Mutating a nanobody against the helical face of a plant protein kinase

The surface this nanobody covers is a set of helices that present aromatic and aliphatic side chains among lysines, asparagines and an arginine. It belongs to a non-specific serine/threonine protein kinase from flowering plants (Mesangiospermae), and the sequence may represent just one domain. All structures and binding effects here are computed, and would need experiments to confirm them.

Target: MCENIAAYLYVSLLHPFQIGNAAYHNDNLYEELKRSIPQLANLLLSAEEDKTKANAAGALSNLIRNSNKLCEDIVSKGALQALLKLVADCSAVALNPTRKDAINESPLKIALFSLAKMSSHQPCRQFIRSSELFPVIGRLRQSPESTIANYASLIINKVSEA

Starting nanobody: DVQLVESGGGLVQAGGSLRVSCAASGRTFSIHSRGWFRQAPGKEREFVAAINLIDDGTYYADSVKGRFTISRDSAKNTVYLQMNSLKPEDTAVYYCAAEDLGSFPPSYRAEDMDYWGQGTQVTVSS

Co-folded model of the target and the binder:
């Protein structure tokens, strides 16, 4: 268990997309890969590189692809909250187009994509809709970047479904 | 709905080059990657290449890596596959495919695709 978690964390720091891709293509690994959820959430919150955050967000969305049986774990292990926090942290910069520096919006875009995908599952919809960070998604519909605005609108539409 | 239309196939000699195109139309805002698959006669469809439309990440099957290049033109909603150093074993029908809210990285499995083009024939002669 601990030895496998250490190996998993090393792979997640360098190649988190490999874990997400394996889960996407091998349903038998879902139960064994759910132990990765806390580590992916930690990468969303604490990784230094934007690419690592983006890959961690993508890996989480892939874990839920073929089954909602991991939805409860994604919520209860803090990964969905970590995605929402990443969106909130990135949104202040993304909604201020007068800033002079190059802005890498890849983590924001992939986090929003992952939230949109998770919004297809009821436990995730309920969590997103009730989060105090949910209004940030509403504001992102005003983004001048069309991908961000479109994902924000998609999330709003999905969480509004009965 | 989403429609994918391939073009640019044809006959080319071994060692030659060809570029195929995939134009997308319809409600494409939830399509975040575009992929190329190919099917030779009597064989199953196999993954060739894909591009992540969010961050322009590119992915290739080992058999084409270094020879094929996938790229896109976002203004035309079109993805290209530049095929260089072509071999007779590259002969196949090339299909464009996409998954609605797909994986990251894009799926390499044909059964995961929601949308398919009608295909374009590429024939590489000896």
């Amino acid at each position: 268990m601990c030895e496998n978690i250490a190996a998993y964390l090393y792979v997640s720091l360098l190649h988190p997309f490999q874990i997400g891709n394996a889960a996407y293509h091998n349903d038998n690994l879902y139960e064994e890969l759910k132990r990765s959820i806390p580590q992916l959430a930690n990468l969303l919150l604490s990784a230094e590189e934007d690419k690592t955050k983006a890959n961690a967000a993508g890996a989480l969305s892939n874990l839920i692809r073929n089954s909602n049986k991991l939805c409860e774990d994604i919520v209860s292990k803090g990964a969905l909250q970590a995605l929402l926090k990443l969106v909130a942290d990135c949104s202040a910069v993304a909604l201020n187009p007068t800033r002079k520096d190059a802005i890498n919006e890849s983590p924001l875009k992939i986090a929003l994509f992952s939230l949109a995908k998770m919004s297809s599952h009821q436990p995730c919809r309920q969590f997103i809709r009730s989060s105090e960070l949910f209004p940030v998604i509403g504001r992102l519909r005003q983004s001048p970047e069309s991908t961000i605005a479109n994902y924000a609108s998609l999330i709003i539409n999905k969480v509004s479904e009965a | 709905d989403v429609q994918l239309v391939e073009s640019g196939g044809g006959l080319v000699q071994a060692g030659g080059s060809l570029r195929v195109s995939c134009a997308a139309s319809g409600r494409t805002f939830s399509i975040h990657s575009r992929g190329w698959f190919r099917q030779a006669p009597g064989k199953e469809r196999e993954f060739v290449a894909a591009i992540n439309l969010i961050d322009d990440g590119t992915y290739y099957a080992d058999s084409v890596k270094g020879r094929f290049t996938i790229s896109r033109d976002s203004a035309k909603n079109t993805v290209y596959l530049q095929m260089n150093s072509l071999k007779p074993e590259d002969t196949a029908v090339y299909y464009c495919a996409a998954e609605d809210l797909g994986s990251f990285p894009p799926s390499y499995r044909a059964e995961d695709m929601d949308y398919w083009g009608q295909g374009t024939q590429v024939t590489v002669s000896s």

Numbering runs sequentially along each chain, with no antibody scheme. At the start, the binder's CDR1 rests Phe29 on target Leu154 and His32 on Phe113 and Tyr151. CDR2 contributes Ile54, while CDR3 stretches from target Leu154 across to Tyr24 and His25, forming a salt bridge between its Glu99 and target Arg65. Mutations are always in the binder, and each trial is built on and compared with the running best, initially this design.

Trial 1 changes Arg109 to Ser in CDR3, and binding to the target probably deteriorates. The arginine lies against target His25, and the variant yields no reliable bound structure. A serine may be too short to keep that contact, which could matter with the loop in its present form. The starting design stays.

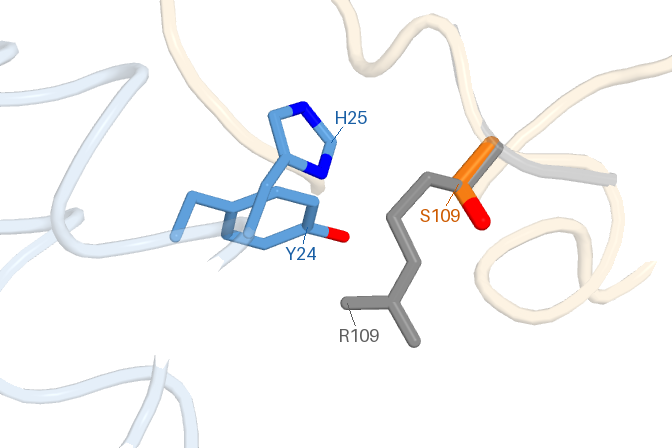
Arg109 to Ser near target Tyr24 and His25, overlaid on the earlier pose, with the old side chain gray, the new one orange and target residues blue. The close-ups each come from a single predicted structure, whose polar contacts are dashed; the text counts only contacts that most of the models share.

Trial 2 combines Ile54 to Leu in CDR2 with Phe104 to Tyr in CDR3, and the pair is predicted to outperform the running best. Leu54 keeps the contacts with target Ile110 and Tyr151 but trades Lys109 for Phe113, a more hydrophobic partner. Tyr104 gives up Phe113, stays against Gly58 and Ile110, and keeps the backbone hydrogen bond to Asn62, while its hydroxyl allows a new hydrogen bond to Lys51. Binder Asp55 also gains a salt bridge with that lysine, and binder Arg109 a hydrogen bond to His25. Either mutation could be responsible, and both are carried forward.

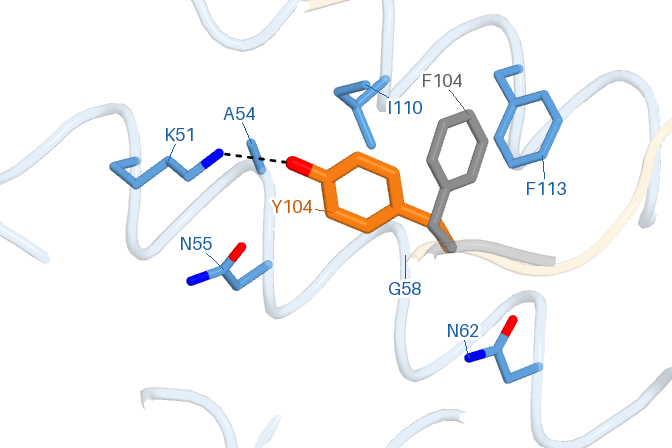
Phe104 to Tyr among target Lys51, Gly58, Asn62, Ile110 and Phe113.

Trial 3 turns Gly102 to Asp in CDR3, and modeling suggests a large loss of affinity. The glycine hydrogen-bonds through its backbone to target Lys117. An acid beside a lysine might sound attractive, but the variant cannot be placed with confidence. The loop may need glycine's small size or its backbone freedom here, and Gly102 stays.

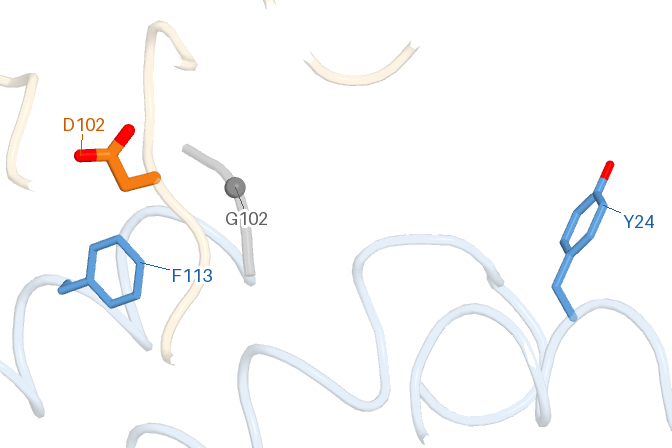
Gly102 to Asp with target Tyr24 and Phe113.

Carrying Tyr104 to Phe and Pro105 to Phe in trial 4, the binder is expected to hold the target about as well as the running best. Phe104 loses the hydrogen bond to target Lys51 and regains Phe113. Position 105 moves from target Phe17 to Leu13 and Pro16. New hydrophobic contact might offset the lost polar one, though the pair cannot be separated. Neither is kept.

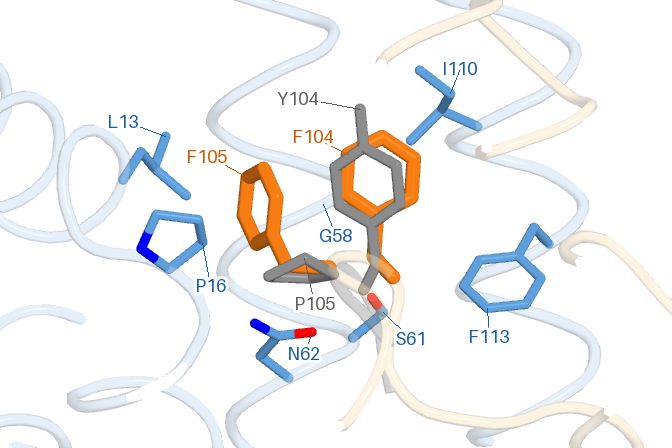
Tyr104 to Phe and Pro105 to Phe with target Leu13, Pro16, Gly58, Asn62, Ile110 and Phe113.

For the trial 5 variant, Ser103 to Leu with Arg109 to Ser, binding probably improves. Position 103 of CDR3 shifts from target Tyr24 to Asn62, where leucine offers more surface for packing. Ser109 lets go of His25 and finds no lasting partner. Binder Ser30 gains a backbone hydrogen bond to Tyr151, while Tyr104 loses its bond to Lys51. Since Ser109 alone was unfavorable in trial 1, its effect seems to depend on context, perhaps because the loop now leans less on His25. Both mutations join the running best.

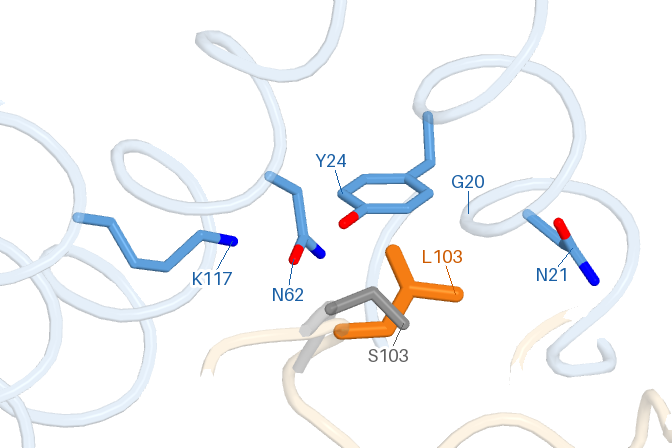
Ser103 to Leu beside target Asn21, Tyr24, Asn62 and Lys117.

Trial 6 pairs Leu53 to Gly in CDR2 with Leu101 to Tyr in CDR3, and is predicted to fall far short of the running best. Position 53 only grazes target Thr147 either way. Leu101 nestles among Phe113, Lys117, Tyr151 and Leu154, whereas tyrosine leaves the last two and hydrogen-bonds to Lys117 and Lys158. The backbone bonds from binder Ser30 and Gly102 also disappear. The new polar contacts may be poor payment for that packing, although Gly53 could also loosen CDR2. Both are dropped.

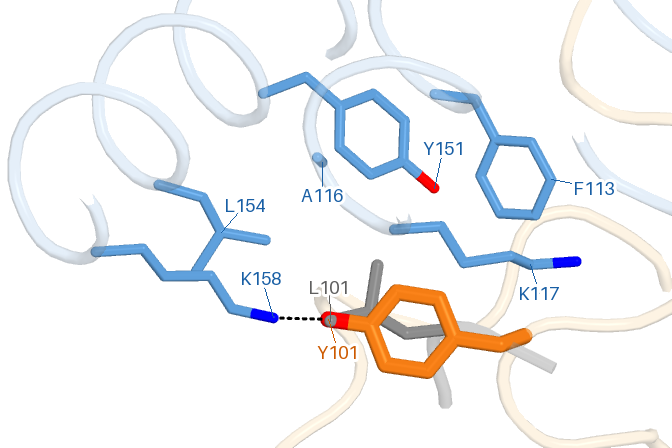
Leu101 to Tyr among target Phe113, Lys117, Tyr151, Leu154 and Lys158.

Trial 7 changes Gly102 to Met, and modeling points to much lower affinity. No trustworthy complex emerges to replace the one in which the glycine backbone binds target Lys117. An acidic and a hydrophobic side chain now give the same result, so the likely trouble is having a side chain here at all. Glycine is retained.

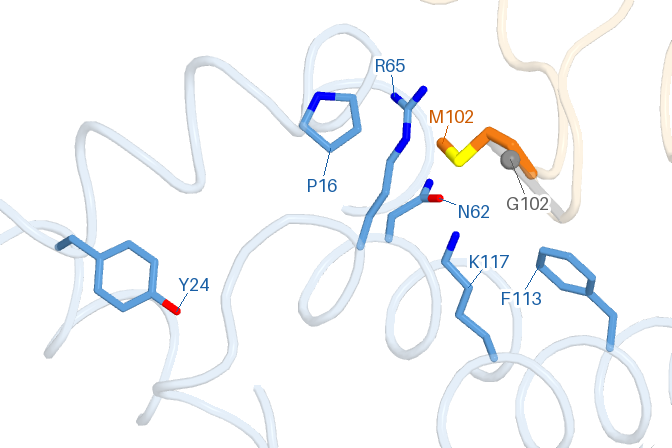
Gly102 to Met with target Tyr24, Asn62, Arg65, Phe113 and Lys117.

With Leu53 to Glu in trial 8, the binder forms a weaker predicted interaction than the running best. Both side chains merely brush target Thr147, so the contacts do not explain the drop. Leu53 stays.

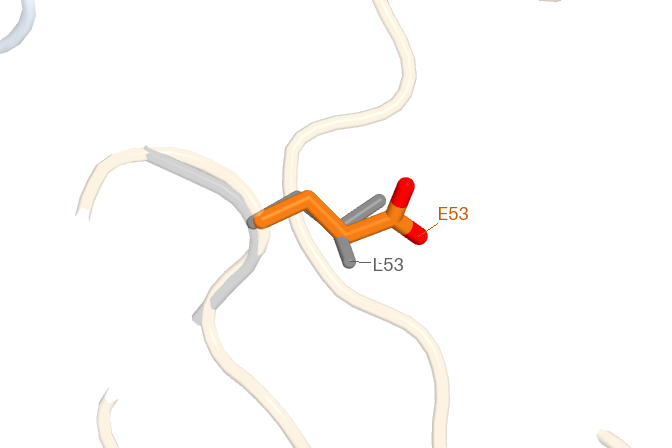
Leu53 to Glu, with no target residue near enough to be drawn.

For His32 to Met in CDR1 together with Leu53 to Asn, trial 9, binding probably deteriorates sharply. Met32 lies on target Phe113 as the histidine does, and Asn53 only skims Lys109 and Thr147. Binder Leu54 picks up Lys109 and Leu101 picks up Ala116, but the Ser30 backbone bond to Tyr151 is lost. This hints at a shift in how the loops sit, which either mutation could cause. The running best is unchanged.

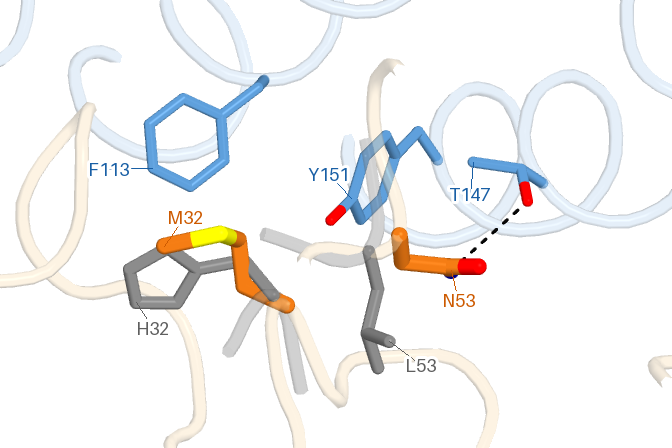
His32 to Met and Leu53 to Asn with target Phe113, Thr147 and Tyr151.

Trial 10 reverts Leu103 to Ser and Tyr104 to Phe, and is computed to underperform the running best by a wide margin. In the running best these neighbors cover target Asn62, Gly58 and Ile110, while the variant has no dependable pose. Both residues were workable in the starting design, but that had Arg109. As in trial 1, Ser103 alongside Ser109 may leave CDR3 with too little grip, though Phe104 may contribute too. Neither reversion is kept.

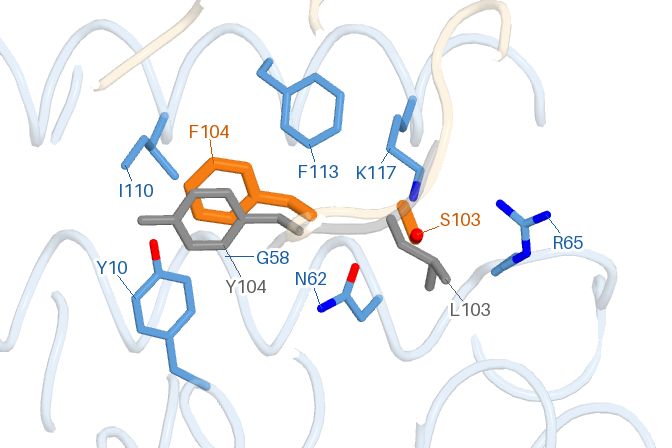
Leu103 to Ser and Tyr104 to Phe with target Gly58, Asn62, Arg65, Ile110 and Phe113.

In trial 11, modeling suggests that Pro105 to Arg with Ser107 to Leu costs a great deal of affinity. Neither original residue holds a consistent target contact at this stage, yet the variant's placement becomes uncertain. The contacts offer no explanation, so a change in CDR3 shape is only a guess. Both are discarded.

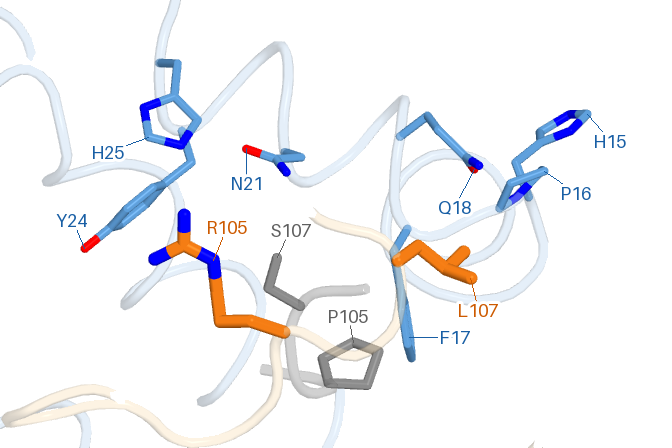
Pro105 to Arg and Ser107 to Leu, overlaid on the earlier pose near target Pro16, Phe17, Asn21, Tyr24 and His25.

Carrying Ser109 to Thr in trial 12, the binder roughly matches the running best in predicted binding. Neither small hydroxyl side chain stays in touch with the target, so the added methyl group presumably has little to act on. Ser109 remains.

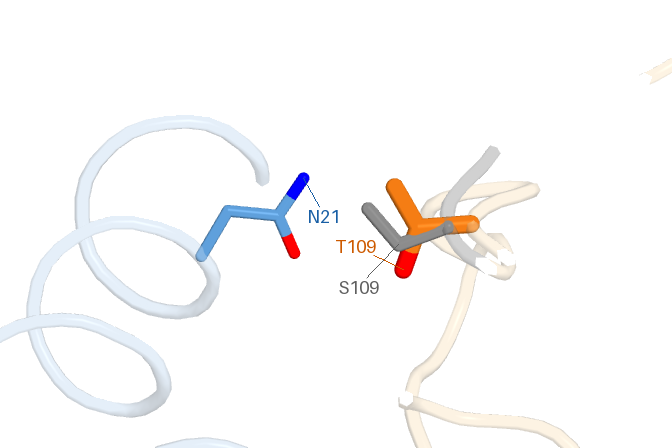
Ser109 to Thr near target Asn21.

For the trial 13 variant, Asp55 to Trp in CDR2 with Tyr104 to Ser, binding is probably far weaker. Tryptophan cannot make the aspartate's salt bridge with target Lys51, and serine lacks the ring that covers Gly58 and Ile110. No convincing complex results, and either loss might be enough to account for that. Neither mutation is adopted.

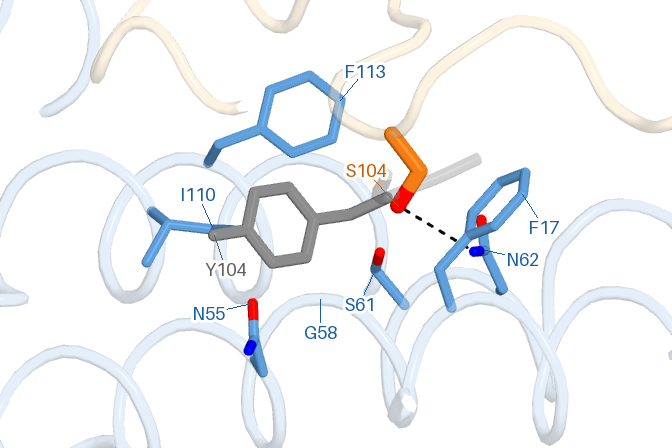
Tyr104 to Ser among target Asn55, Gly58, Asn62, Ile110 and Phe113.

Trial 14 changes His32 to Asn, and the variant is predicted to beat the running best. Both residues sit against target Phe113, so this contact alone does not explain the gain. A smaller polar side chain may let the neighboring loops settle better, and in this design binder Tyr104 again hydrogen-bonds to Lys51. Asn32 is carried forward.

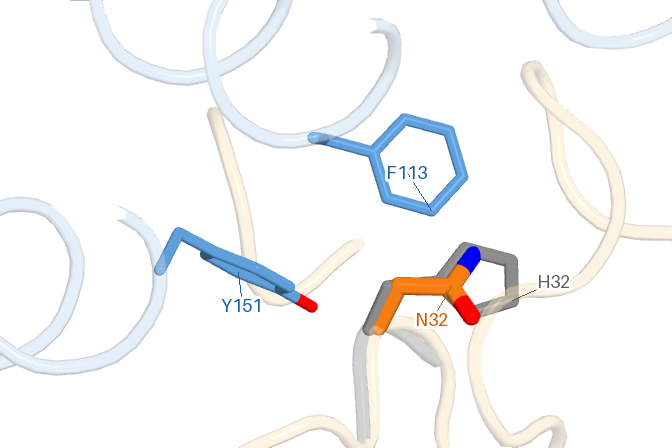
His32 to Asn beside target Phe113 and Tyr151.

In trial 15, modeling suggests that Tyr104 to Ala sharply reduces affinity. Alanine can neither span target Gly58 and Ile110 nor reach Lys51, and the bound structure becomes unreliable. A glycine on a helix leaves a shallow hollow that suits a flat ring, and this single mutation argues that filling it matters. Tyr104 stays.

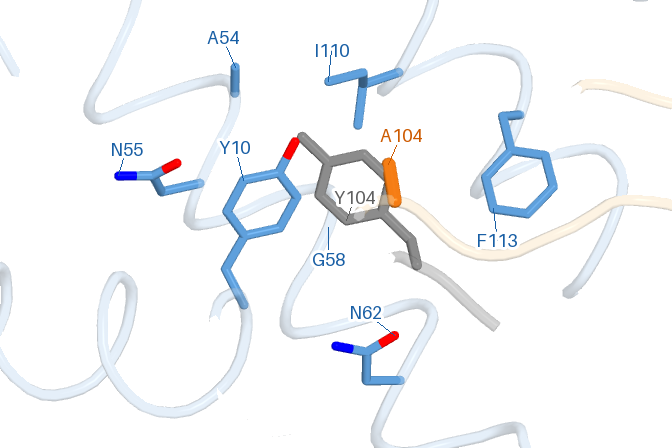
Tyr104 to Ala among target Ala54, Gly58, Asn62, Ile110 and Phe113.

With Leu54 to Gly in trial 16, the binder is expected to form a much weaker interaction than the running best. The leucine fits among target Ile110, Phe113 and Tyr151, and without it no pose is well supported. Glycine probably leaves this hydrophobic patch uncovered and may also make CDR2 floppier. Leu54 is retained.

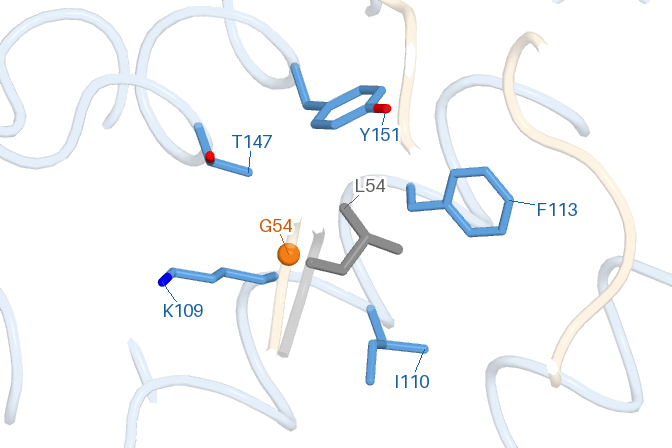
Leu54 to Gly, overlaid on the earlier pose with target Lys109, Ile110, Phe113, Thr147 and Tyr151.

For Asn32 to His with Tyr104 to Phe, trial 17, binding probably worsens greatly. His32 keeps target Phe113 and adds packing and a hydrogen bond with Tyr151, but binder Ser30 and Leu101 both lose their hold on that tyrosine. Phe104 preserves the contacts with Gly58, Ile110 and Asn62 but cannot bond to Lys51. Trial 14 already favors asparagine over histidine, and the missing hydroxyl may add to the cost, although trial 4 tolerated that in another setting. Both are rejected.

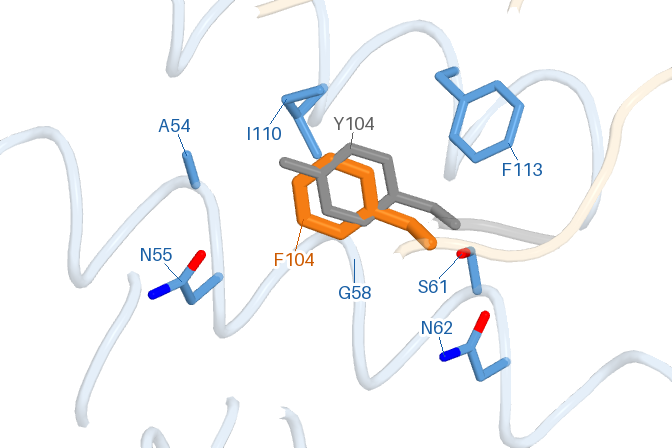
Tyr104 to Phe with target Asn55, Gly58, Asn62, Ile110 and Phe113.

Trial 18 combines Leu54 to Ile with Tyr104 to Leu, and its predicted standing is far below the running best. Ile54 keeps the leucine's partners and adds target Lys109. Leu104 retains Ile110 and the backbone bond to Asn62 and touches Phe113, but leaves Gly58 and Lys51. Once more, binder Ser30 and Leu101 part from Tyr151. Hydrophobic bulk may be no substitute for a ring at 104, though Ile54 could share the blame. Neither is kept.

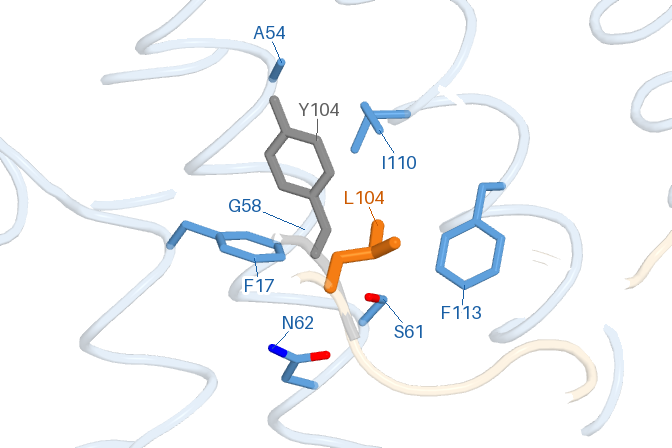
Tyr104 to Leu among target Phe17, Gly58, Asn62, Ile110 and Phe113.

The best design overall is the one from trial 14, carrying His32 to Asn, Ile54 to Leu, Ser103 to Leu, Phe104 to Tyr and Arg109 to Ser. It is predicted to bind far better than the start, with a confidently modeled interface.

Final nanobody: DVQLVESGGGLVQAGGSLRVSCAASGRTFSINSRGWFRQAPGKEREFVAAINLLDDGTYYADSVKGRFTISRDSAKNTVYLQMNSLKPEDTAVYYCAAEDLGLYPPSYSAEDMDYWGQGTQVTVSS

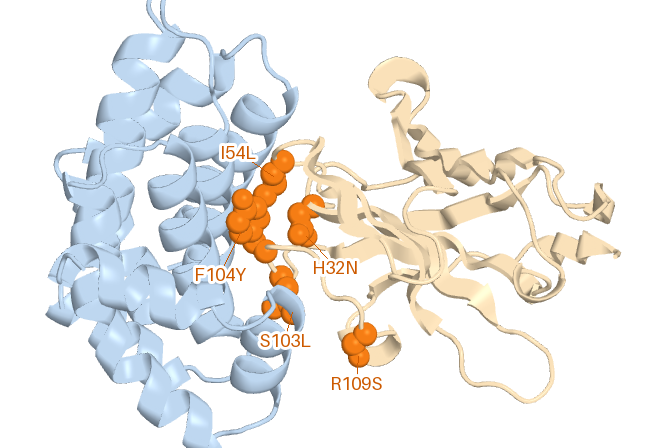
The whole final complex, with the target pale blue, the binder pale orange and side chains that differ from the start as orange spheres.

The predictions favor a binder that covers the target's hydrophobic patch of Ile110, Phe113, Tyr151 and Leu154. Leucines at binder positions 54 and 101 do much of this, flanked by Phe29 and a compact Asn32. Position 104 is best served by an aromatic ring over target Gly58, preferably a tyrosine that can reach Lys51, with Leu103 next door against Asn62 and Arg65. The polar contacts in the favored design include salt bridges from binder Asp55 to Lys51 and Glu99 to Arg65, and backbone hydrogen bonds from Ser30 to Tyr151, Gly102 to Lys117 and Tyr104 to Asn62.

The same predictions argue against adding a side chain at 102, shrinking 54 or 104, or making changes that pull Ser30 away from target Tyr151. They also advise care with binder Leu53 and the stretch from Pro105 to Ser107, where mutations can be costly despite little direct contact. Position 109 accepts serine or threonine in the design carrying Leu103.